# Fitting a nanobody to holo-[acyl-carrier-protein] synthase

A tyrosine flanked by arginines marks a largely helical site on bacterial holo-[acyl-carrier-protein] synthase, the target of this nanobody. Every structure and outcome described here comes from computation, and none from experiment.

Target sequence: MIYGVGTDLIEIRRVERVLARYGERFARRILCEPELARFRRHRQPAAYLAKRFAAKEAFTKALGTGIHAPANWHGVWVHNLRSGKPVLDFSPALRELLEARGIGRSHLSLSDERELASATVVLEFDPGAAA

Starting nanobody: QVQLQESGGGLVQAGGSLRLSCAASGYISSFLIVAWYRQAPGKEREFVAAIDDDGDIDYADSVKGRFTISRDNAKNTVYLQMNSLKPEDTAVYYCAALEYRLGRLEYYWGQGTQVTVSS

Structure prediction before any mutation:
Amino acid sequence: MIYGVGTDLIEIRRVERVLARYGERFARRILCEPELARFRRHRQPAAYLAKRFAAKEAFTKALGTGIHAPANWHGVWVHNLRSGKPVLDFSPALRELLEARGIGRSHLSLSDERELASATVVLEFDPGAAA
Amino acid sequence: QVQLQESGGGLVQAGGSLRLSCAASGYISSFLIVAWYRQAPGKEREFVAAIDDDGDIDYADSVKGRFTISRDNAKNTVYLQMNSLKPEDTAVYYCAALEYRLGRLEYYWGQGTQVTVSS
């Protein structure tokens, strides 16, 4: 059973302009350490960052909280499986919140095309919680 | 719309101190980053210092140890304490802010305040 759905779009150019002004300081504010390590080596750092920004926005929309602790910029991040599939990962505090709300699974889809980055997040109730 | 207003500039002797203020019409707690930049005559605008909303701070090498950036959420103001001023610190100082609000990133510049350091 679906708990919530969230989607977000952001212009990659907007992220480029913020990066040009603030450099890695902006990236550090949005990205967790594993994401930041990838950002530093990425061929298209603005697109990479834009997708992570959109993913975290989409997640907080699906949760219904907006960017608010523990669901803040560093409480949730994107991890890639060996297949390359992006998935969400969470801080211990955020995992506690998700469990308290009966949320057992999350799904993430990322895309970029031309000048836009997009993310969609689906949160599911834990099958055992539906009782 | 957020407006930024710098103050505290002026003329000071070398070795002296000034404290710049950047007051915002919005709440500074919504700013991800607040930074100071400066521009000397005939030169490009350069980074001076930054503070983000979790308190992380950076300085340009040329001001490290002499300048201190801080924020006071109760007064809705970011400060730049400038000590041991040198003639080469003479410039127009600009406050800049990056705001995250309602899913949107917005950025602003102040109008600038003149700092002149005489020998």

Residues are numbered sequentially along each chain, not by an antibody scheme, which makes that target tyrosine Tyr22. Each mutant carries one or more swaps in the nanobody and is compared with the running best, the design it is built from.

## CDR3 and the target's aromatic residues

Tryptophan in place of Tyr100 gives a predicted loss. The tyrosine lies against the target's Phe53, Glu57, Ile67 and Trp73 and hydrogen-bonds to Glu57. The mutant cannot be placed reliably, but a larger ring without the hydroxyl plausibly suits this pocket less well.

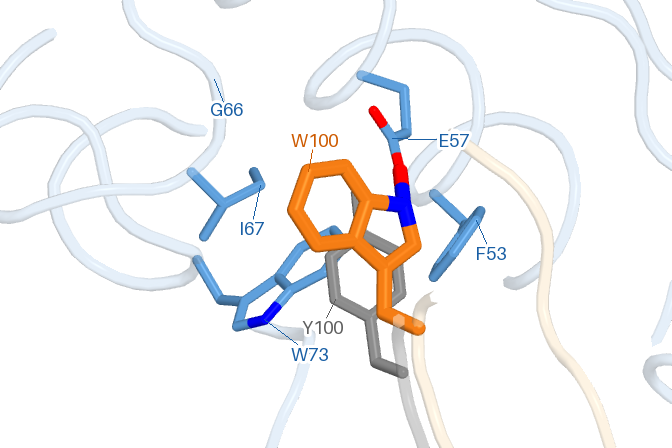
Tryptophan (orange) in place of Tyr100 (gray), with target residues Phe53, Glu57, Gly66, Ile67 and Trp73 (blue). Throughout, dashed lines are the polar contacts of just the one model drawn; some don't hold up in repeat predictions, and the text doesn't count them.

Valine in place of Ala96 underperforms in silico. The alanine just grazes the target's Tyr22, and the mutant's position is uncertain. There may be too little room for a branched side chain. The starting design remains the running best.

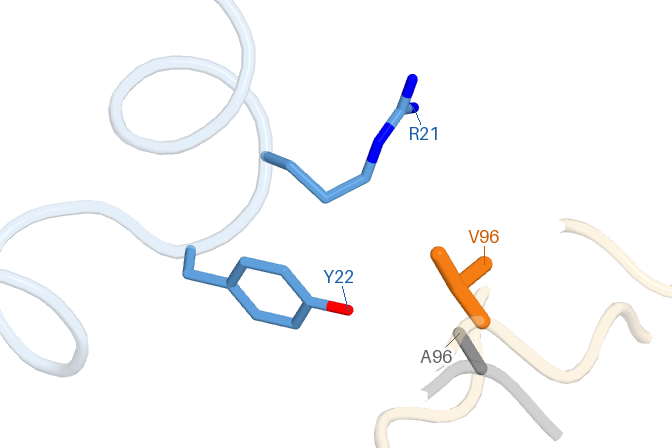
Valine in place of Ala96, beside the target's Arg21 and Tyr22.

## Around the target's Arg29

Asparagine in place of Asp54 in CDR2, together with tyrosine in place of Glu106 in CDR3, is predicted to strengthen binding. Position 54 keeps its light touch on the target's Arg29 and now brushes His74, while position 106 has no lasting contact before or after.

Elsewhere, the nanobody's Phe47 settles against target Arg25, and its Arg104 no longer sits near the like charge of target Arg14. In exchange, Arg25 loses its salt bridge to nanobody Asp52 and its hydrogen bond to the Asp56 backbone. Neither swap can be credited alone, and both enter the running best.

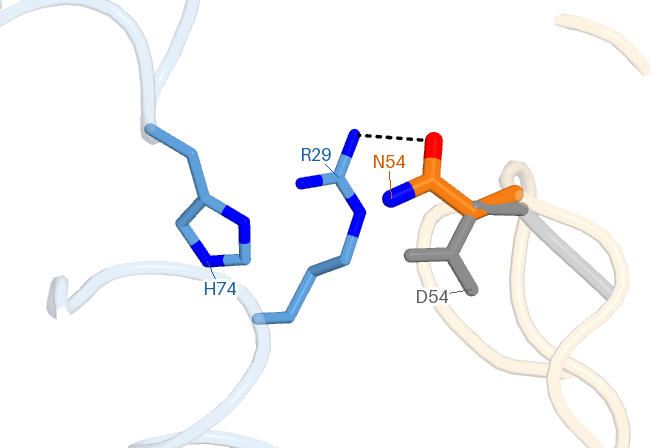
Asparagine in place of Asp54, with the target's Arg29 and His74.

Tryptophan in place of the new Asn54 is predicted to weaken binding. The ring rests against the target's Arg29 and His74, which asparagine only skims. Added contact is therefore no guarantee of a gain, and the contacts leave this loss unexplained.

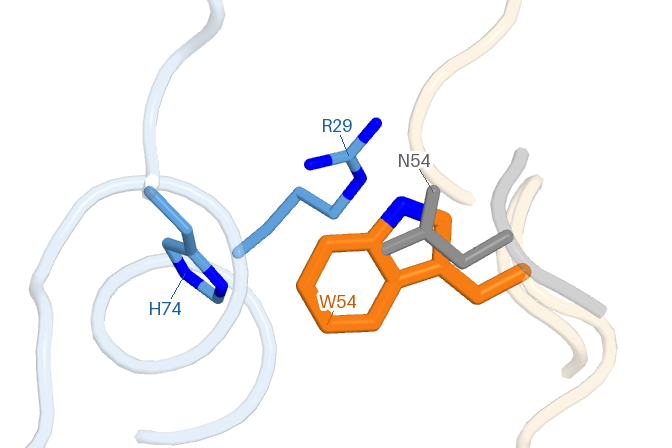
Tryptophan in place of Asn54, with the target's Arg29 and His74.

With tryptophan in place of Asp53, the mutant underperforms in silico. Aspartate forms a salt bridge with the target's Arg29, whereas tryptophan meets its Leu81 and Arg82 and hydrogen-bonds to its Asn80 backbone. The nanobody shifts: its Ala97 and Leu98 lose their backbone hydrogen bonds to target Tyr22, and its Tyr107 leaves target Val18. The new contacts apparently fail to repay those losses.

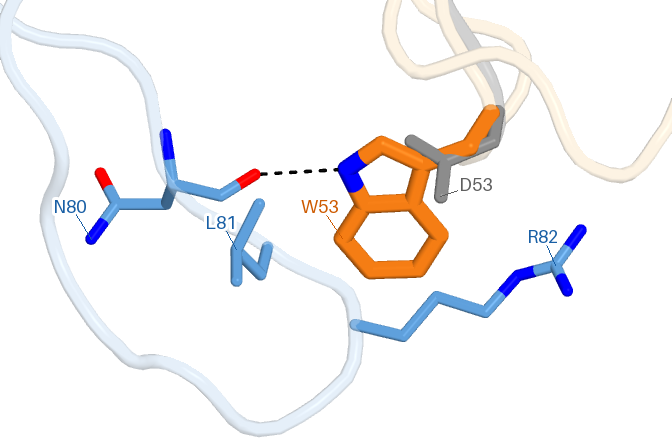
Tryptophan in place of Asp53 near the target's Asn80, Leu81 and Arg82, with the old binder laid onto the new pose.

## The Tyr22 patch and its flanks

Isoleucine in place of Leu98 brings a large predicted loss. Leucine nestles among the target's Val18, Tyr22 and Phe26, with its backbone hydrogen-bonded to Tyr22, and the mutant has no dependable placement. As the side chains are isomers, shape probably matters here: isoleucine branches closer to the backbone.

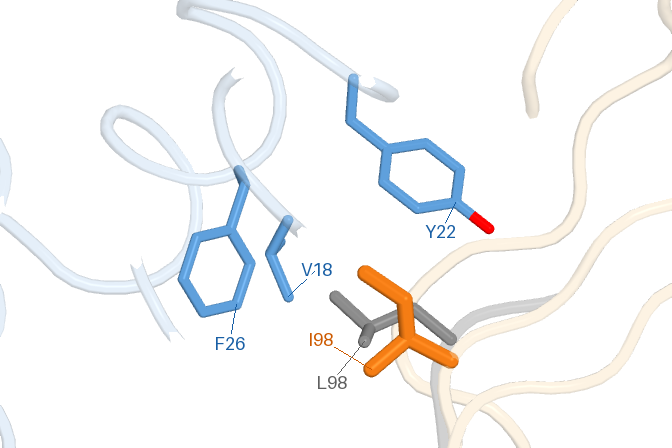
Isoleucine in place of Leu98, with the target's Val18, Tyr22 and Phe26.

Back in CDR2, tyrosine in place of Asp53 is predicted to weaken binding sharply. Where this mutant sits is unclear. Like tryptophan, however, tyrosine removes the charge that pairs with target Arg29, which suggests that the salt bridge matters.

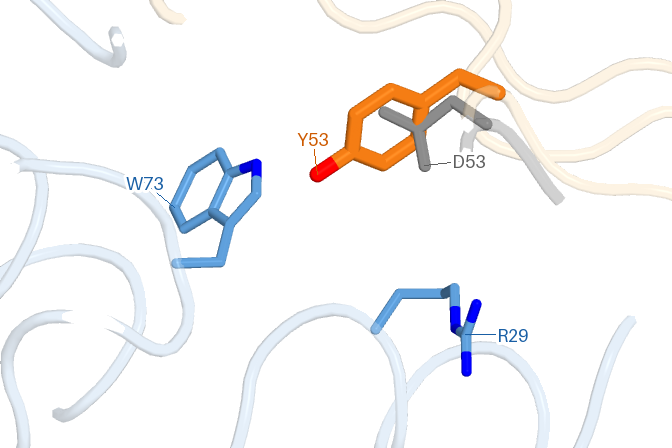
Tyrosine in place of Asp53, with the target's Arg29 and Trp73.

Histidine in place of Leu98 underperforms by a wide margin in silico. No trustworthy arrangement emerges, though a polar ring is a plausible mismatch for the nonpolar surface that leucine covers.

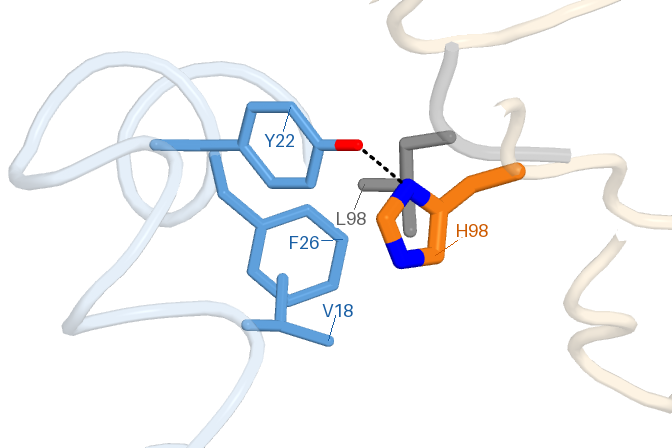
Histidine in place of Leu98, with the target's Val18, Tyr22 and Phe26.

Phenylalanine in place of Leu98 also gives a large predicted loss, with no reliable fit. Its ring is hydrophobic, so greasiness alone seems insufficient to reproduce leucine's packing.

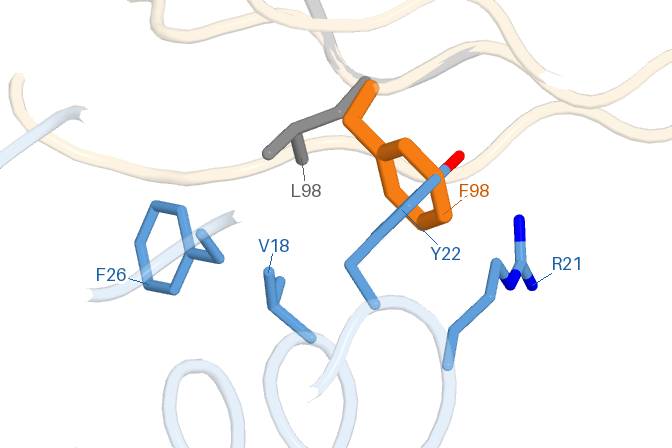
Phenylalanine in place of Leu98, laid onto the earlier design's pose, with the target's Val18, Arg21, Tyr22 and Phe26.

Tryptophan in place of Leu98 is predicted to weaken binding greatly. Its contacts cannot be established, but the rigid double ring may be too bulky for the space leucine fills.

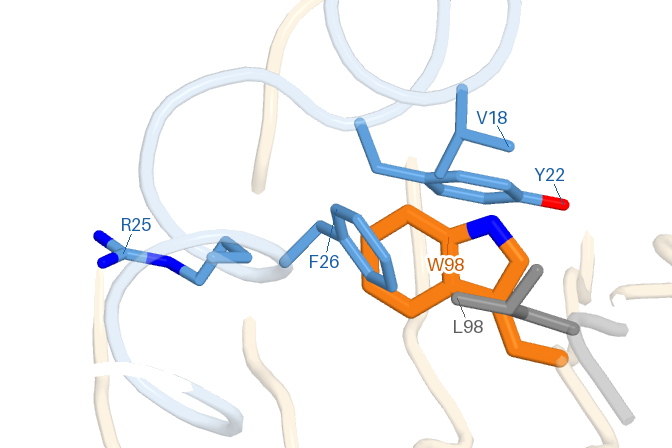
Tryptophan in place of Leu98, with the target's Val18, Tyr22, Arg25 and Phe26.

Lysine in place of Ala50, combined with histidine in place of Tyr100, produces a steep predicted loss. The alanine, in CDR2, lightly touches target Arg25, where lysine could bring crowding and repulsion. Histidine may be too short to keep tyrosine's hydrogen bond to target Glu57. The modelled complex is uncertain, and either swap or both could be responsible.

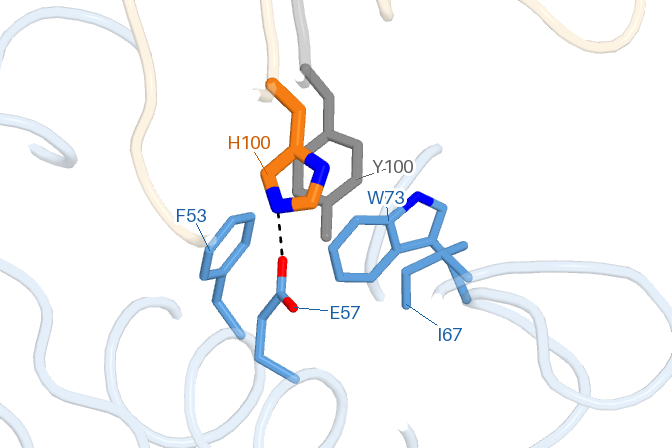
Histidine in place of Tyr100, with the target's Phe53, Glu57, Ile67 and Trp73.

A mutant with glutamine in place of Asp53 and methionine in place of Leu98 underperforms heavily in silico. Glutamine cannot form the salt bridge to target Arg29, and methionine offers the Tyr22 patch a flexible, unbranched chain. With no reliable structure and neither swap tried alone, the blame cannot be divided.

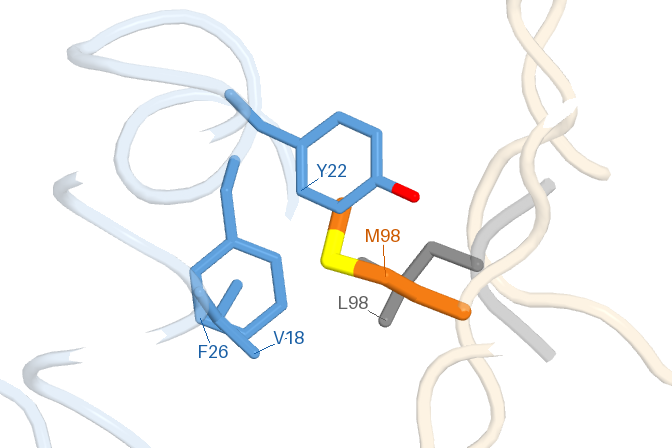
Methionine in place of Leu98, with the target's Val18, Tyr22 and Phe26.

## CDR3 beside the target's Arg21

Isoleucine in place of Tyr108 gives a predicted loss. The tyrosine's backbone hydrogen-bonds to target Arg21, while isoleucine makes no persistent contact. A side chain can influence how its backbone lies, which may be why the bond disappears.

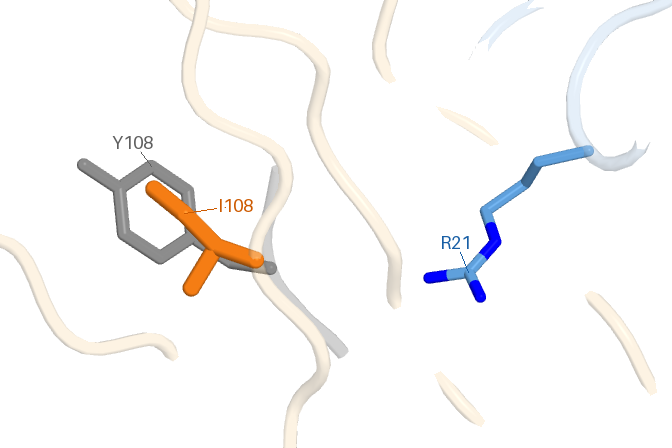
Isoleucine in place of Tyr108, with the target's Arg21.

Aspartate in place of Tyr107 outperforms the running best in silico. The tyrosine leans on the target's Arg17, Val18 and Arg21. Aspartate sits against Arg21 and Tyr22, forming a salt bridge with the former and a hydrogen bond with the latter. A complementary charge seems to suit this arginine-rich helix better than a ring does, and the swap is carried forward.

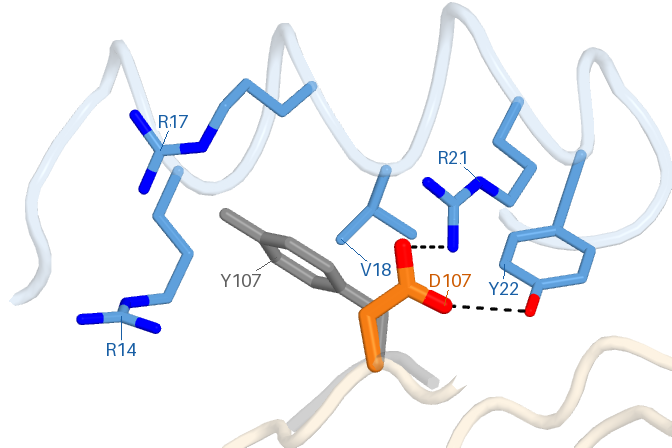
Aspartate in place of Tyr107, with the target's Arg14, Arg17, Val18, Arg21 and Tyr22.

## The middle of CDR3

Alanine in place of Leu102 yields a predicted gain and joins the running best. Neither side chain stays in touch with the target, so the contacts do not explain the improvement.

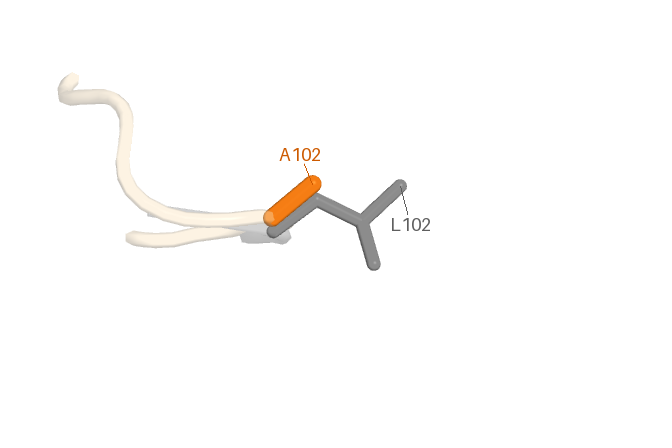
Alanine in place of Leu102, with no target residue near enough to draw.

Leucine in place of Gly103 is predicted to weaken binding. Glycine grazes the target's Phe53 and Glu57, whereas leucine rests on its Lys61. The loop may need glycine's backbone freedom, and glycine stays.

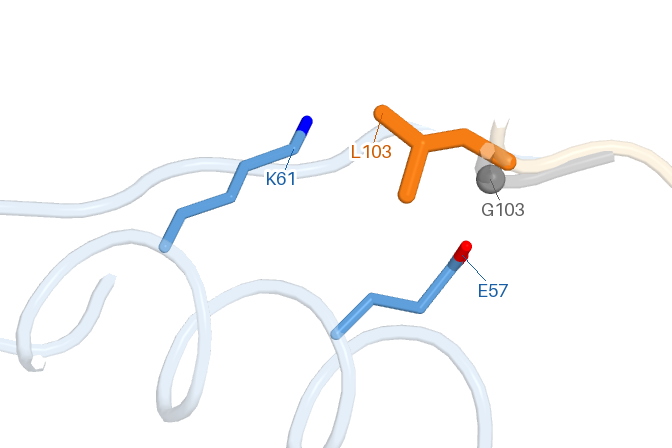
Leucine in place of Gly103, with the target's Glu57 and Lys61.

## The whole interface

The best design of the series carries Asn54, Ala102, Tyr106 and Asp107, and it far outperforms the starting nanobody in silico. Its interface is predicted with confidence.

Final nanobody: QVQLQESGGGLVQAGGSLRLSCAASGYISSFLIVAWYRQAPGKEREFVAAIDDNGDIDYADSVKGRFTISRDNAKNTVYLQMNSLKPEDTAVYYCAALEYRAGRLYDYWGQGTQVTVSS

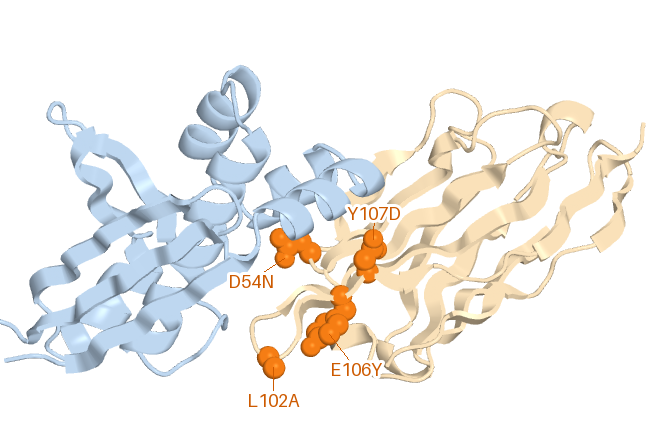
The final complex, with the target in pale blue, the nanobody in pale orange and the side chains that differ from the start as orange spheres.

The predictions favor a binder that fits closely around the target's Tyr22 and Phe26. The nanobody does this with Leu98, preferred over every replacement tried, supported by Ile33 and the small Ala35 and Ala96. Nearby they favor the nanobody's Tyr100, whose ring fills a mostly nonpolar pocket while it hydrogen-bonds to target Glu57.

Around this core, the predictions favor acids that pair with the target's arginines: nanobody Asp53 with Arg29, and nanobody Asp107 with Arg21. The nanobody's Asp58 likewise pairs with target Arg28, and its framework residues Phe47 and Trp109 lie against target Arg25 and Arg21, although no swap tests these positions.

The changes to avoid in the nanobody, as modelled, are reshaping Leu98, replacing Tyr100 or Tyr108, removing the charge at position 53, and adding bulk at positions 54, 96 or 103.